Mutating a minibinder against an Imm8 family immunity protein

The target is an Imm8 family immunity protein from the Sinorhizobium/Ensifer group, possibly a single domain of it: MKASYHGYRILDHDKQGAGWQPDDPEDFEFSIDFYAGSGCGADAFAAEVCSPRRFLKKHATSLCSPQGVLIMPSFDLVALNNFLRELCEGTEAQTWDALALKLNATGRWEFAHRT

The starting design is a 72-residue minibinder: MLSPAEEFQKRFLETIGEILKEAYSNKNPDEVAEKAVEILDDLYREHKEQIGSDIIAVSSEQRESFLKKIRQ

Backbone model:
């Protein structure tokens, strides 16, 4: 089976406007959920999105969050959406749980703790 | 077996690791970050040409392992 992509959502309250852009398109970070499913709905996968400059500054001085990171050289939400679609629709496995665990490498699956 | 995307993740993290080792040797992190973006331009261009995207996915596990290695 292949994952279906159901969009993404920016989680940061001050960054959810349709026209939002960072002050510097090469120095930014924001959190997302992206949604993928197998036809009965979608599960959430949590990821951070940041520029390379922001990634380096955070790792030089502080600890990072426990979720996966998408590193995007310049702010481009169209490119982000296209990437997430290709990631999900290009992922294949025998069961949803196996498929979701593959996506878990990129975005933390909301049910990753379930046995 | 590494996919093209996984190969670029590895190359990206290795390059970042060398840059961060220099930062931990008394350099300003902002200056290191600016220099790093210039150094990584060719990797992003090559990644985009081969995969159709310049976005690099790094798992939390890869990032944690990488940080432990460079901060020793």

All structures and outcomes here, including every statement about binding, come from computation rather than experiment.

Step 1. The starting design, which is the first reference, receives L20W/I55Y. Binder L20, in helix 1, lies against target L56, H59 and A60, while I55, in a loop, touches target M72 and F83. The pair is predicted to destabilize the complex severely and is dropped. No reliable binding geometry emerges. One or both aromatic rings may be too large for sites that held aliphatic side chains.

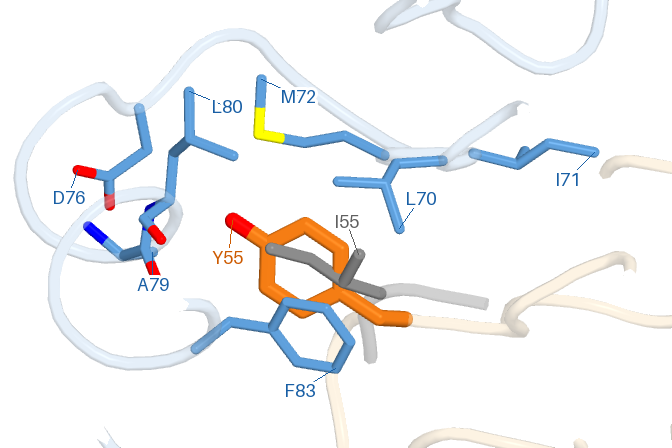
I55Y beside target L70, M72 and F83, with the old side chain in gray, the new one in orange and target residues in blue. These views use one predicted model apiece and draw its polar contacts as dashes; the text follows the consensus of the predictions, so the two can differ.

Step 2. S59D changes a binder loop serine that rests against target A105. The variant underperforms in silico, so serine stays. The model cannot place this binder with confidence. A charged group may be hard to accommodate so close to a small nonpolar residue.

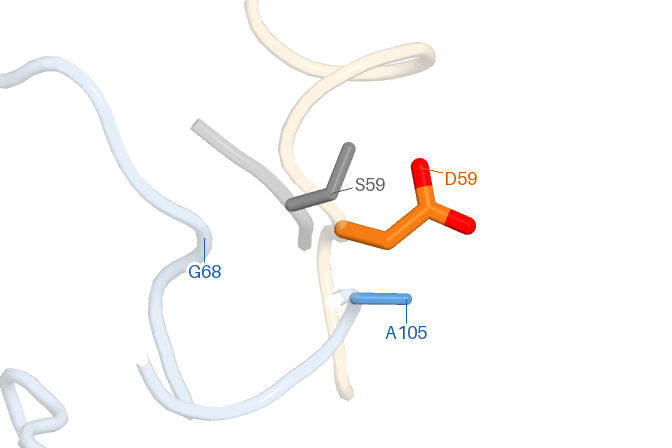
S59D with target G68 and A105.

Step 3. D30F/R63N alters helices 2 and 3. Binder D30 only grazes target K57, whereas R63 hydrogen-bonds to the backbone of target S65 and Q67 and leans on V69. Predicted affinity decreases, and the reference stands. The modelled pose is uncertain, so blame cannot be divided between shortening the arginine and adding a probably exposed phenylalanine.

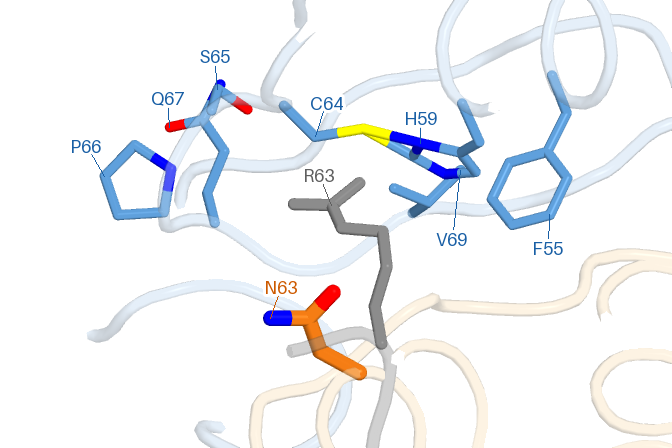
R63N laid onto the earlier design's pose, near target S65, Q67 and V69.

Step 4. Y24L replaces a helix 1 tyrosine that hydrogen-bonds to the backbone of target H59 and touches A60. The mutant outperforms the reference in silico and takes its place. L24 has no persistent target contact. Elsewhere, binder Y44 gains a hydrogen bond to the backbone of target I71, while binder L20 and V37 lose touch with target H59 and R53, respectively. The binder may settle differently without the ring, but the contacts do not clearly explain the gain.

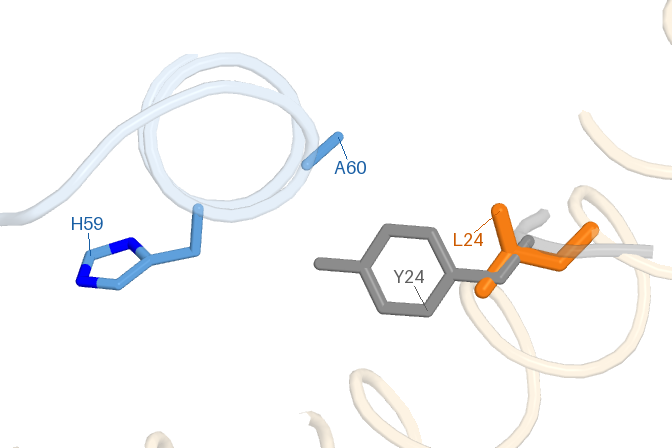
Y24L with target H59 and A60.

Step 5. V58I adds a carbon to a binder strand residue that forms a backbone hydrogen bond with target V69 and touches both V69 and I71. It is predicted to stabilize the complex and is carried forward. I58 keeps both interactions with V69, though not the I71 contact, and binder L20 returns to target H59. Isoleucine retains the beta branching that suits a strand and may fill the space beside V69 better.

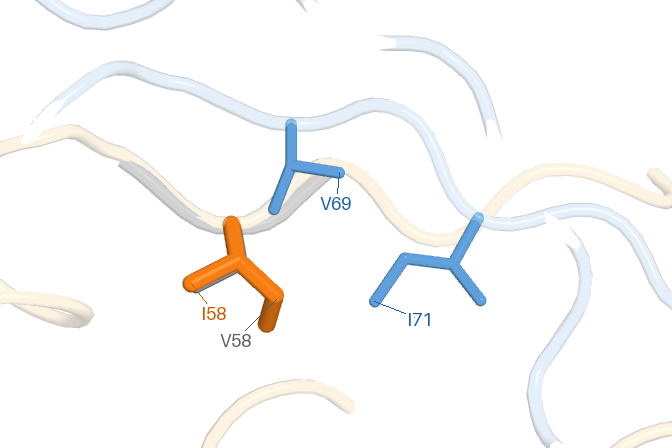
V58I with target V69 and I71.

Step 6. Next comes I55V/L67S. In the reference, binder I55 sits among target L70, M72, L80 and F83, and L67, in helix 3, touches target H59. Predicted affinity increases, making this the new reference. V55 keeps its neighbors apart from L80, S67 only brushes H59, and binder F66 now meets target F55. Smaller side chains may let helix 3 and the loop seat more comfortably, although neither mutation can be credited alone.

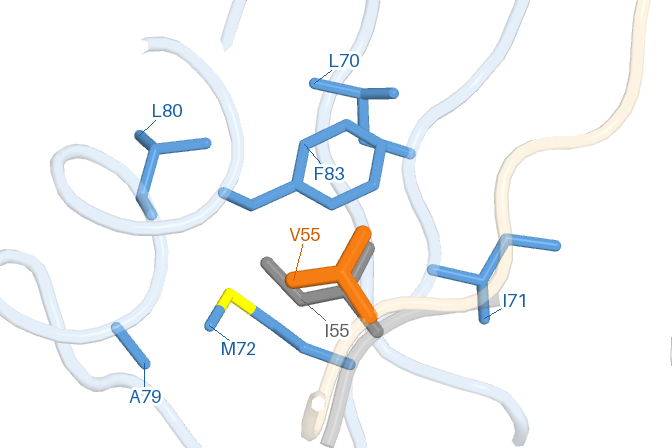
I55V among target L70, M72, L80 and F83.

Step 7. I19V/R63F trims a helix 1 contact with target L56 and swaps the helix 3 arginine. Here binder R63 forms a salt bridge with target E48, hydrogen-bonds to the Q67 backbone, touches V69 and lies near the like-charged K58. The combination is predicted to be highly damaging and is discarded. V19 still reaches L56, and F63 meets target F55, H59, S65 and V69 but cannot make the polar bonds. Binder F12, L13 and I58 lose their respective contacts with target P52, F55 and V69, suggesting that the rigid ring may disturb the surrounding fit.

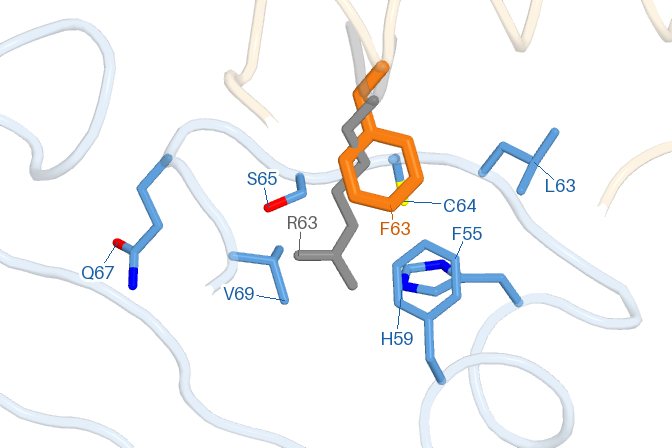
R63F with target F55, H59, S65 and V69.

Step 8. In L24R/Y44M, binder L24 has no lasting target contact, while Y44, in helix 2, covers target P52 and P73 and hydrogen-bonds to the I71 backbone. The pair is predicted to be advantageous and becomes the reference. R24 likewise stays free of the target. M44 gives up the hydrogen bond but touches P52, I71 and P73. Flexible methionine may follow this nonpolar patch more closely, and arginine may suit an exposed position, but their effects are not separated.

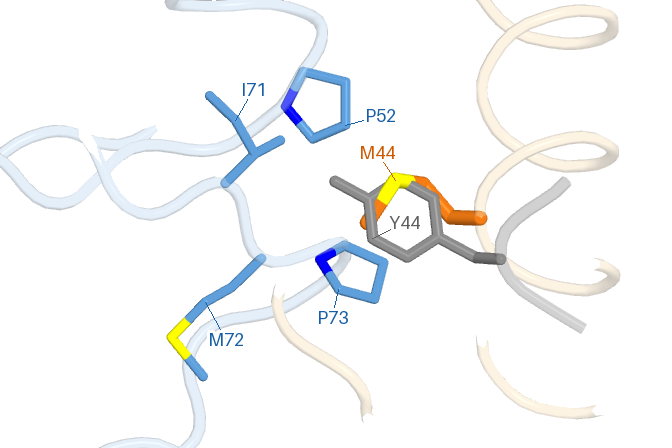
Y44M with target P52, I71 and P73.

Step 9. D41L/S67L removes a helix 2 acid lying near target E26 and restores leucine where binder S67 skims target H59. This variant underperforms in silico and is set aside. L41 touches target P73, L67 touches H59 and C64, and binder E34 and V37 engage target R53. However, binder R63 loses a hydrogen bond to H59, and F66 leaves target F55. That F66 contact appeared when S67 was introduced, hinting that leucine here shifts helix 3 unfavorably.

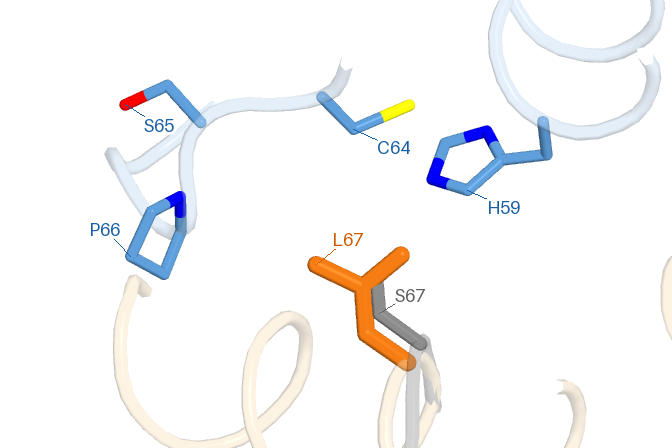
S67L with target H59 and C64.

Step 10. I16A shortens a helix 1 side chain that contacts target F55 and L56. It is predicted to be tolerated, with no clear gain, and is not adopted. A16 retains only F55, and binder M44 loses target P52. Meanwhile binder V37, L40 and D54 pick up target R53, L56 and A79, respectively, which may compensate.

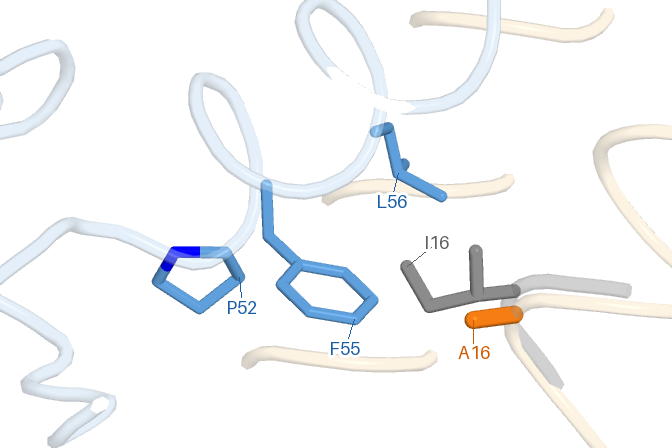
I16A with target P52, F55 and L56.

Step 11. E34D shortens a helix 2 acid that has no regular target partner in the reference. Predicted affinity is essentially unchanged, so E34 remains. D34 finds no partner either, as might be expected when the same charge is kept at the margin of the interface.

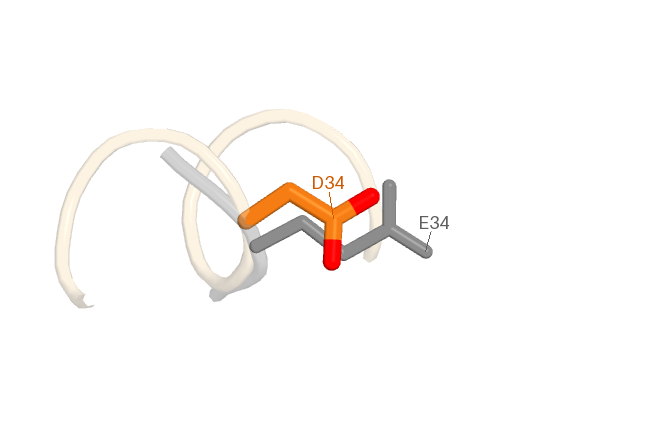
E34D, with no target residue close enough to be drawn.

Step 12. D54P replaces a binder loop aspartate that sits near the like-charged target D76. The result is level with the reference in silico and is not carried forward. P54 removes the charge pairing and touches target P73. The repulsion may be weak to begin with, or proline's backbone constraint may offset the relief.

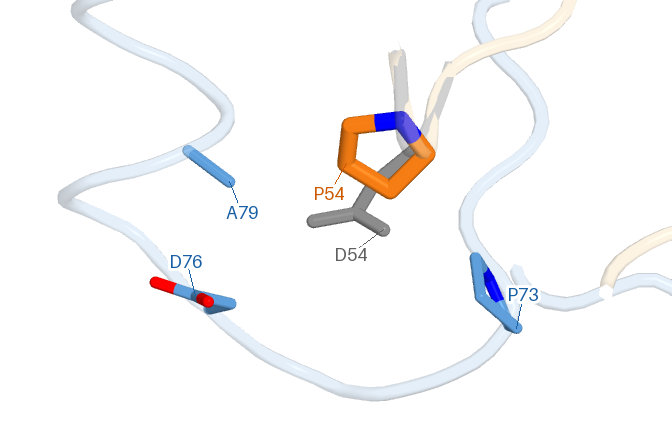
D54P with target P73, D76 and A79.

Step 13. I16F/L20R changes two helix 1 residues: I16 touches target F55 and L56, and L20 touches target L56, H59 and A60. Predicted affinity decreases sharply, and both mutations are dropped. F16 extends its reach to target H59 and L63, while R20 trades the leucine's nonpolar contacts for a hydrogen bond to the A60 backbone. Binder V37 and L40 gain contacts, but F12 loses target P52 and L13 loses target F55. The added bulk plausibly displaces helix 1.

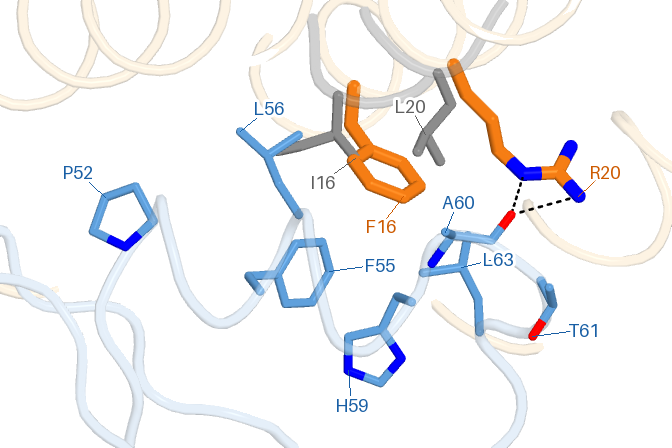
I16F/L20R with target F55, L56, H59, A60 and L63.

Step 14. N28D/D54P combines a change at binder N28, a loop residue without lasting target contacts, with the replacement of D54 near target D76. The pair is neutral in silico, leaving the reference in place. D28 stays clear of the target, and P54 again touches target P73. Since D54P alone makes little difference, N28D appears to add little.

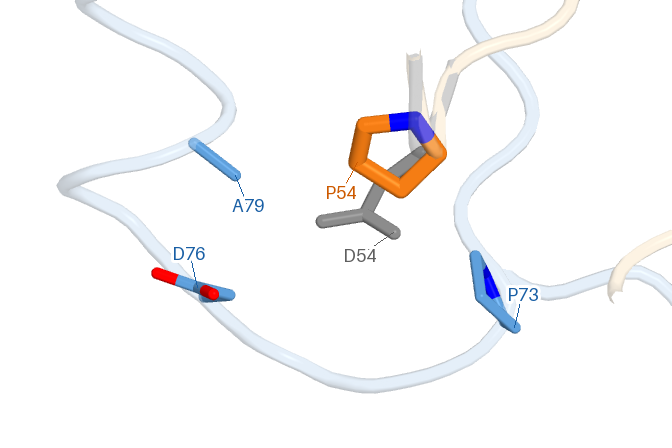
D54P as modelled in the double mutant, with target P73, D76 and A79.

Step 15. L20K/R63V replaces two well-connected residues. Binder L20 touches target L56, H59 and A60. Binder R63 pairs with target E48, lies against F55 and V69 near K58, and hydrogen-bonds to H59 and the backbone of S65 and Q67. The variant is predicted to be tolerated but no better, and is not kept. K20 still touches target L56 and hydrogen-bonds to the backbone of L56 and K58, while V63 meets target L63 and V69. Binder F66 and S67 also reach target L63, and S67 bonds to the A60 backbone. These gains may balance the losses, which include contacts of binder I58, E64 and F66, so the arginine's network appears replaceable in this combination.

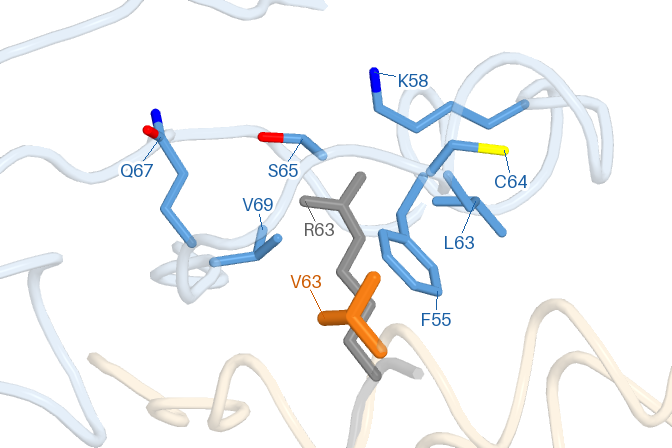
R63V with target F55, L63 and V69.

Step 16. L13K puts a charge in helix 1, where the leucine rests against target F55. It is predicted to destabilize the complex greatly, and L13 is retained. No dependable pose is obtained. The likely cost is forcing an ammonium group into a nonpolar environment.

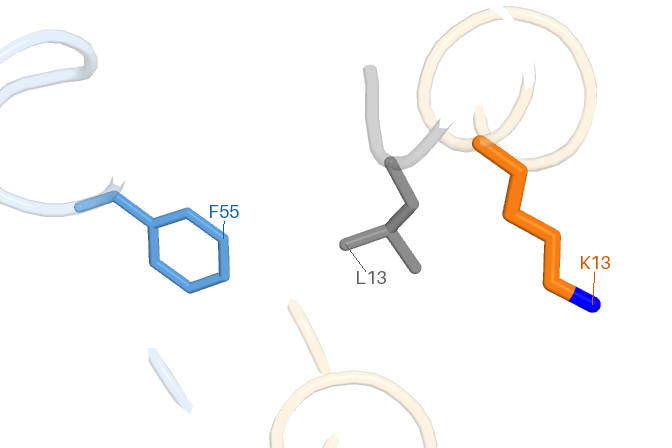
L13K laid onto the earlier design's pose, beside target F55.

Step 17. L13W exchanges the same leucine, next to target F55, for a large aromatic residue. It underperforms in silico by a wide margin and is discarded. W13 makes no consistent target contact. Binder R63 adds a contact with target S65, but F12, E64 and F66 lose target P52, P66 and F55, respectively. Together with L13K, this suggests that the position needs both nonpolar character and roughly leucine's size.

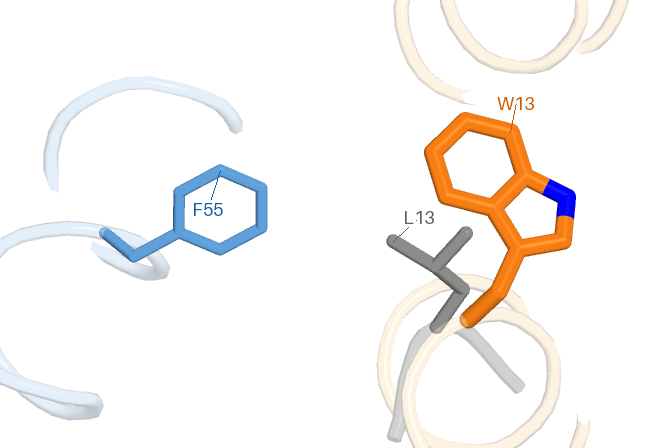
L13W beside target F55.

Step 18. I56S/A57V alters the binder strand. I56 forms a backbone hydrogen bond with target I71, and A57 lightly contacts target V69, L70 and F83. The pair is predicted to be strongly damaging and is not adopted. S56 keeps the backbone bond and V57 presses against target L70, F83 and T106, but binder R63 loses its bond to target H59 and F66 loses target F55. Serine may support the strand poorly, or valine may crowd the target.

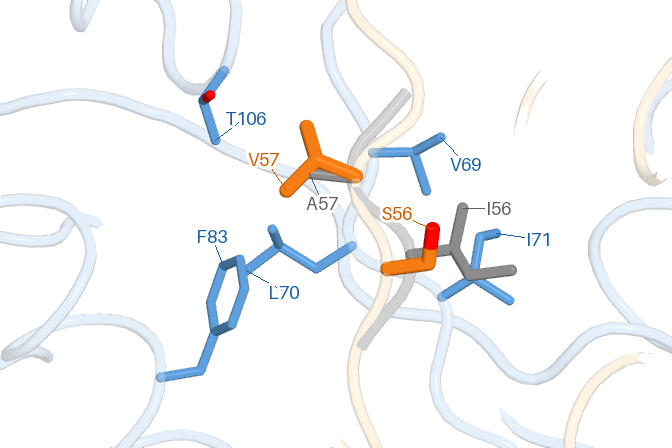
I56S/A57V with target V69, L70, I71, F83 and T106.

Step 19. I58V/I70Q shortens the strand residue that touches and backbone-bonds to target V69, and makes binder I70, a helix 3 residue just grazing target H59, polar. Predicted affinity decreases, so the reference holds. V58 keeps the backbone bond but loses the side-chain contact, and Q70 has no regular partner. Binder R63 loses its bond to target H59, and E64 and F66 lose target P66 and F55. The result agrees with step 5's preference for isoleucine, though I70Q may contribute.

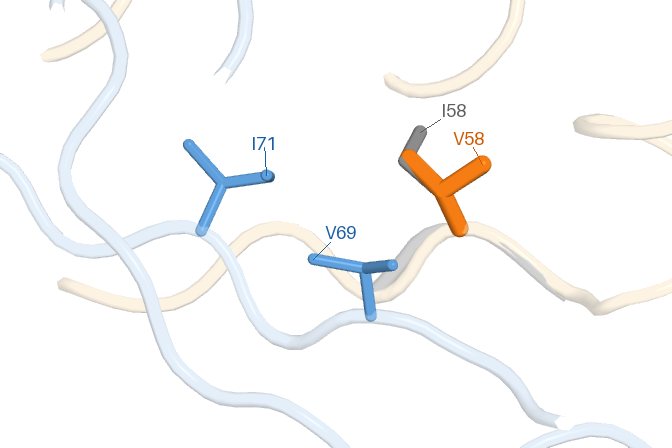
I58V with target V69 and I71.

The best design is the reference from step 8, which carries Y24R/Y44M/I55V/V58I/L67S. It far outperforms the starting design in silico, and its interface is predicted with confidence.

Its sequence is: MLSPAEEFQKRFLETIGEILKEARSNKNPDEVAEKAVEILDDLMREHKEQIGSDVIAISSEQRESFSKKIRQ

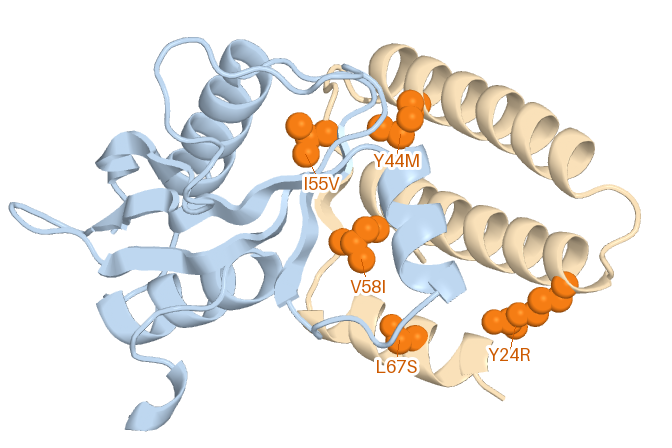
The final complex, with the target in pale blue, the binder in pale orange and the side chains that differ from the start as orange spheres.

For this target, the predictions favor a nonpolar binder face against the helix bearing target P52, F55 and L56. Binder F12, L13, I16, I19, L20 and L40 supply it, joined by F66 from helix 3 and a flexible M44 across target P52, I71 and P73. Leucine is strongly preferred over lysine or tryptophan at binder position 13, whereas position 16 tolerates alanine.

The predictions also favor a binder strand paired with target V69 and I71, with beta-branched I56 and I58 flanking a small A57. Beside it, a compact V55 meets target L70, M72 and F83, and an uncharged S59 meets target A105. In helix 3, the favored design has a small serine at position 67 and an R63 that reaches target E48 and nearby backbone, although valine there is tolerated alongside L20K.

What to avoid, by these predictions, is charge at binder positions 13 or 59 and, with less certainty because they come in pairs, new aromatic rings at 16, 20, 55 or 63. The changes at peripheral positions 28, 34 and 54 offer little. Overall, a close fit that preserves the contacts around target F55 and V69 is favored over simply adding contacts.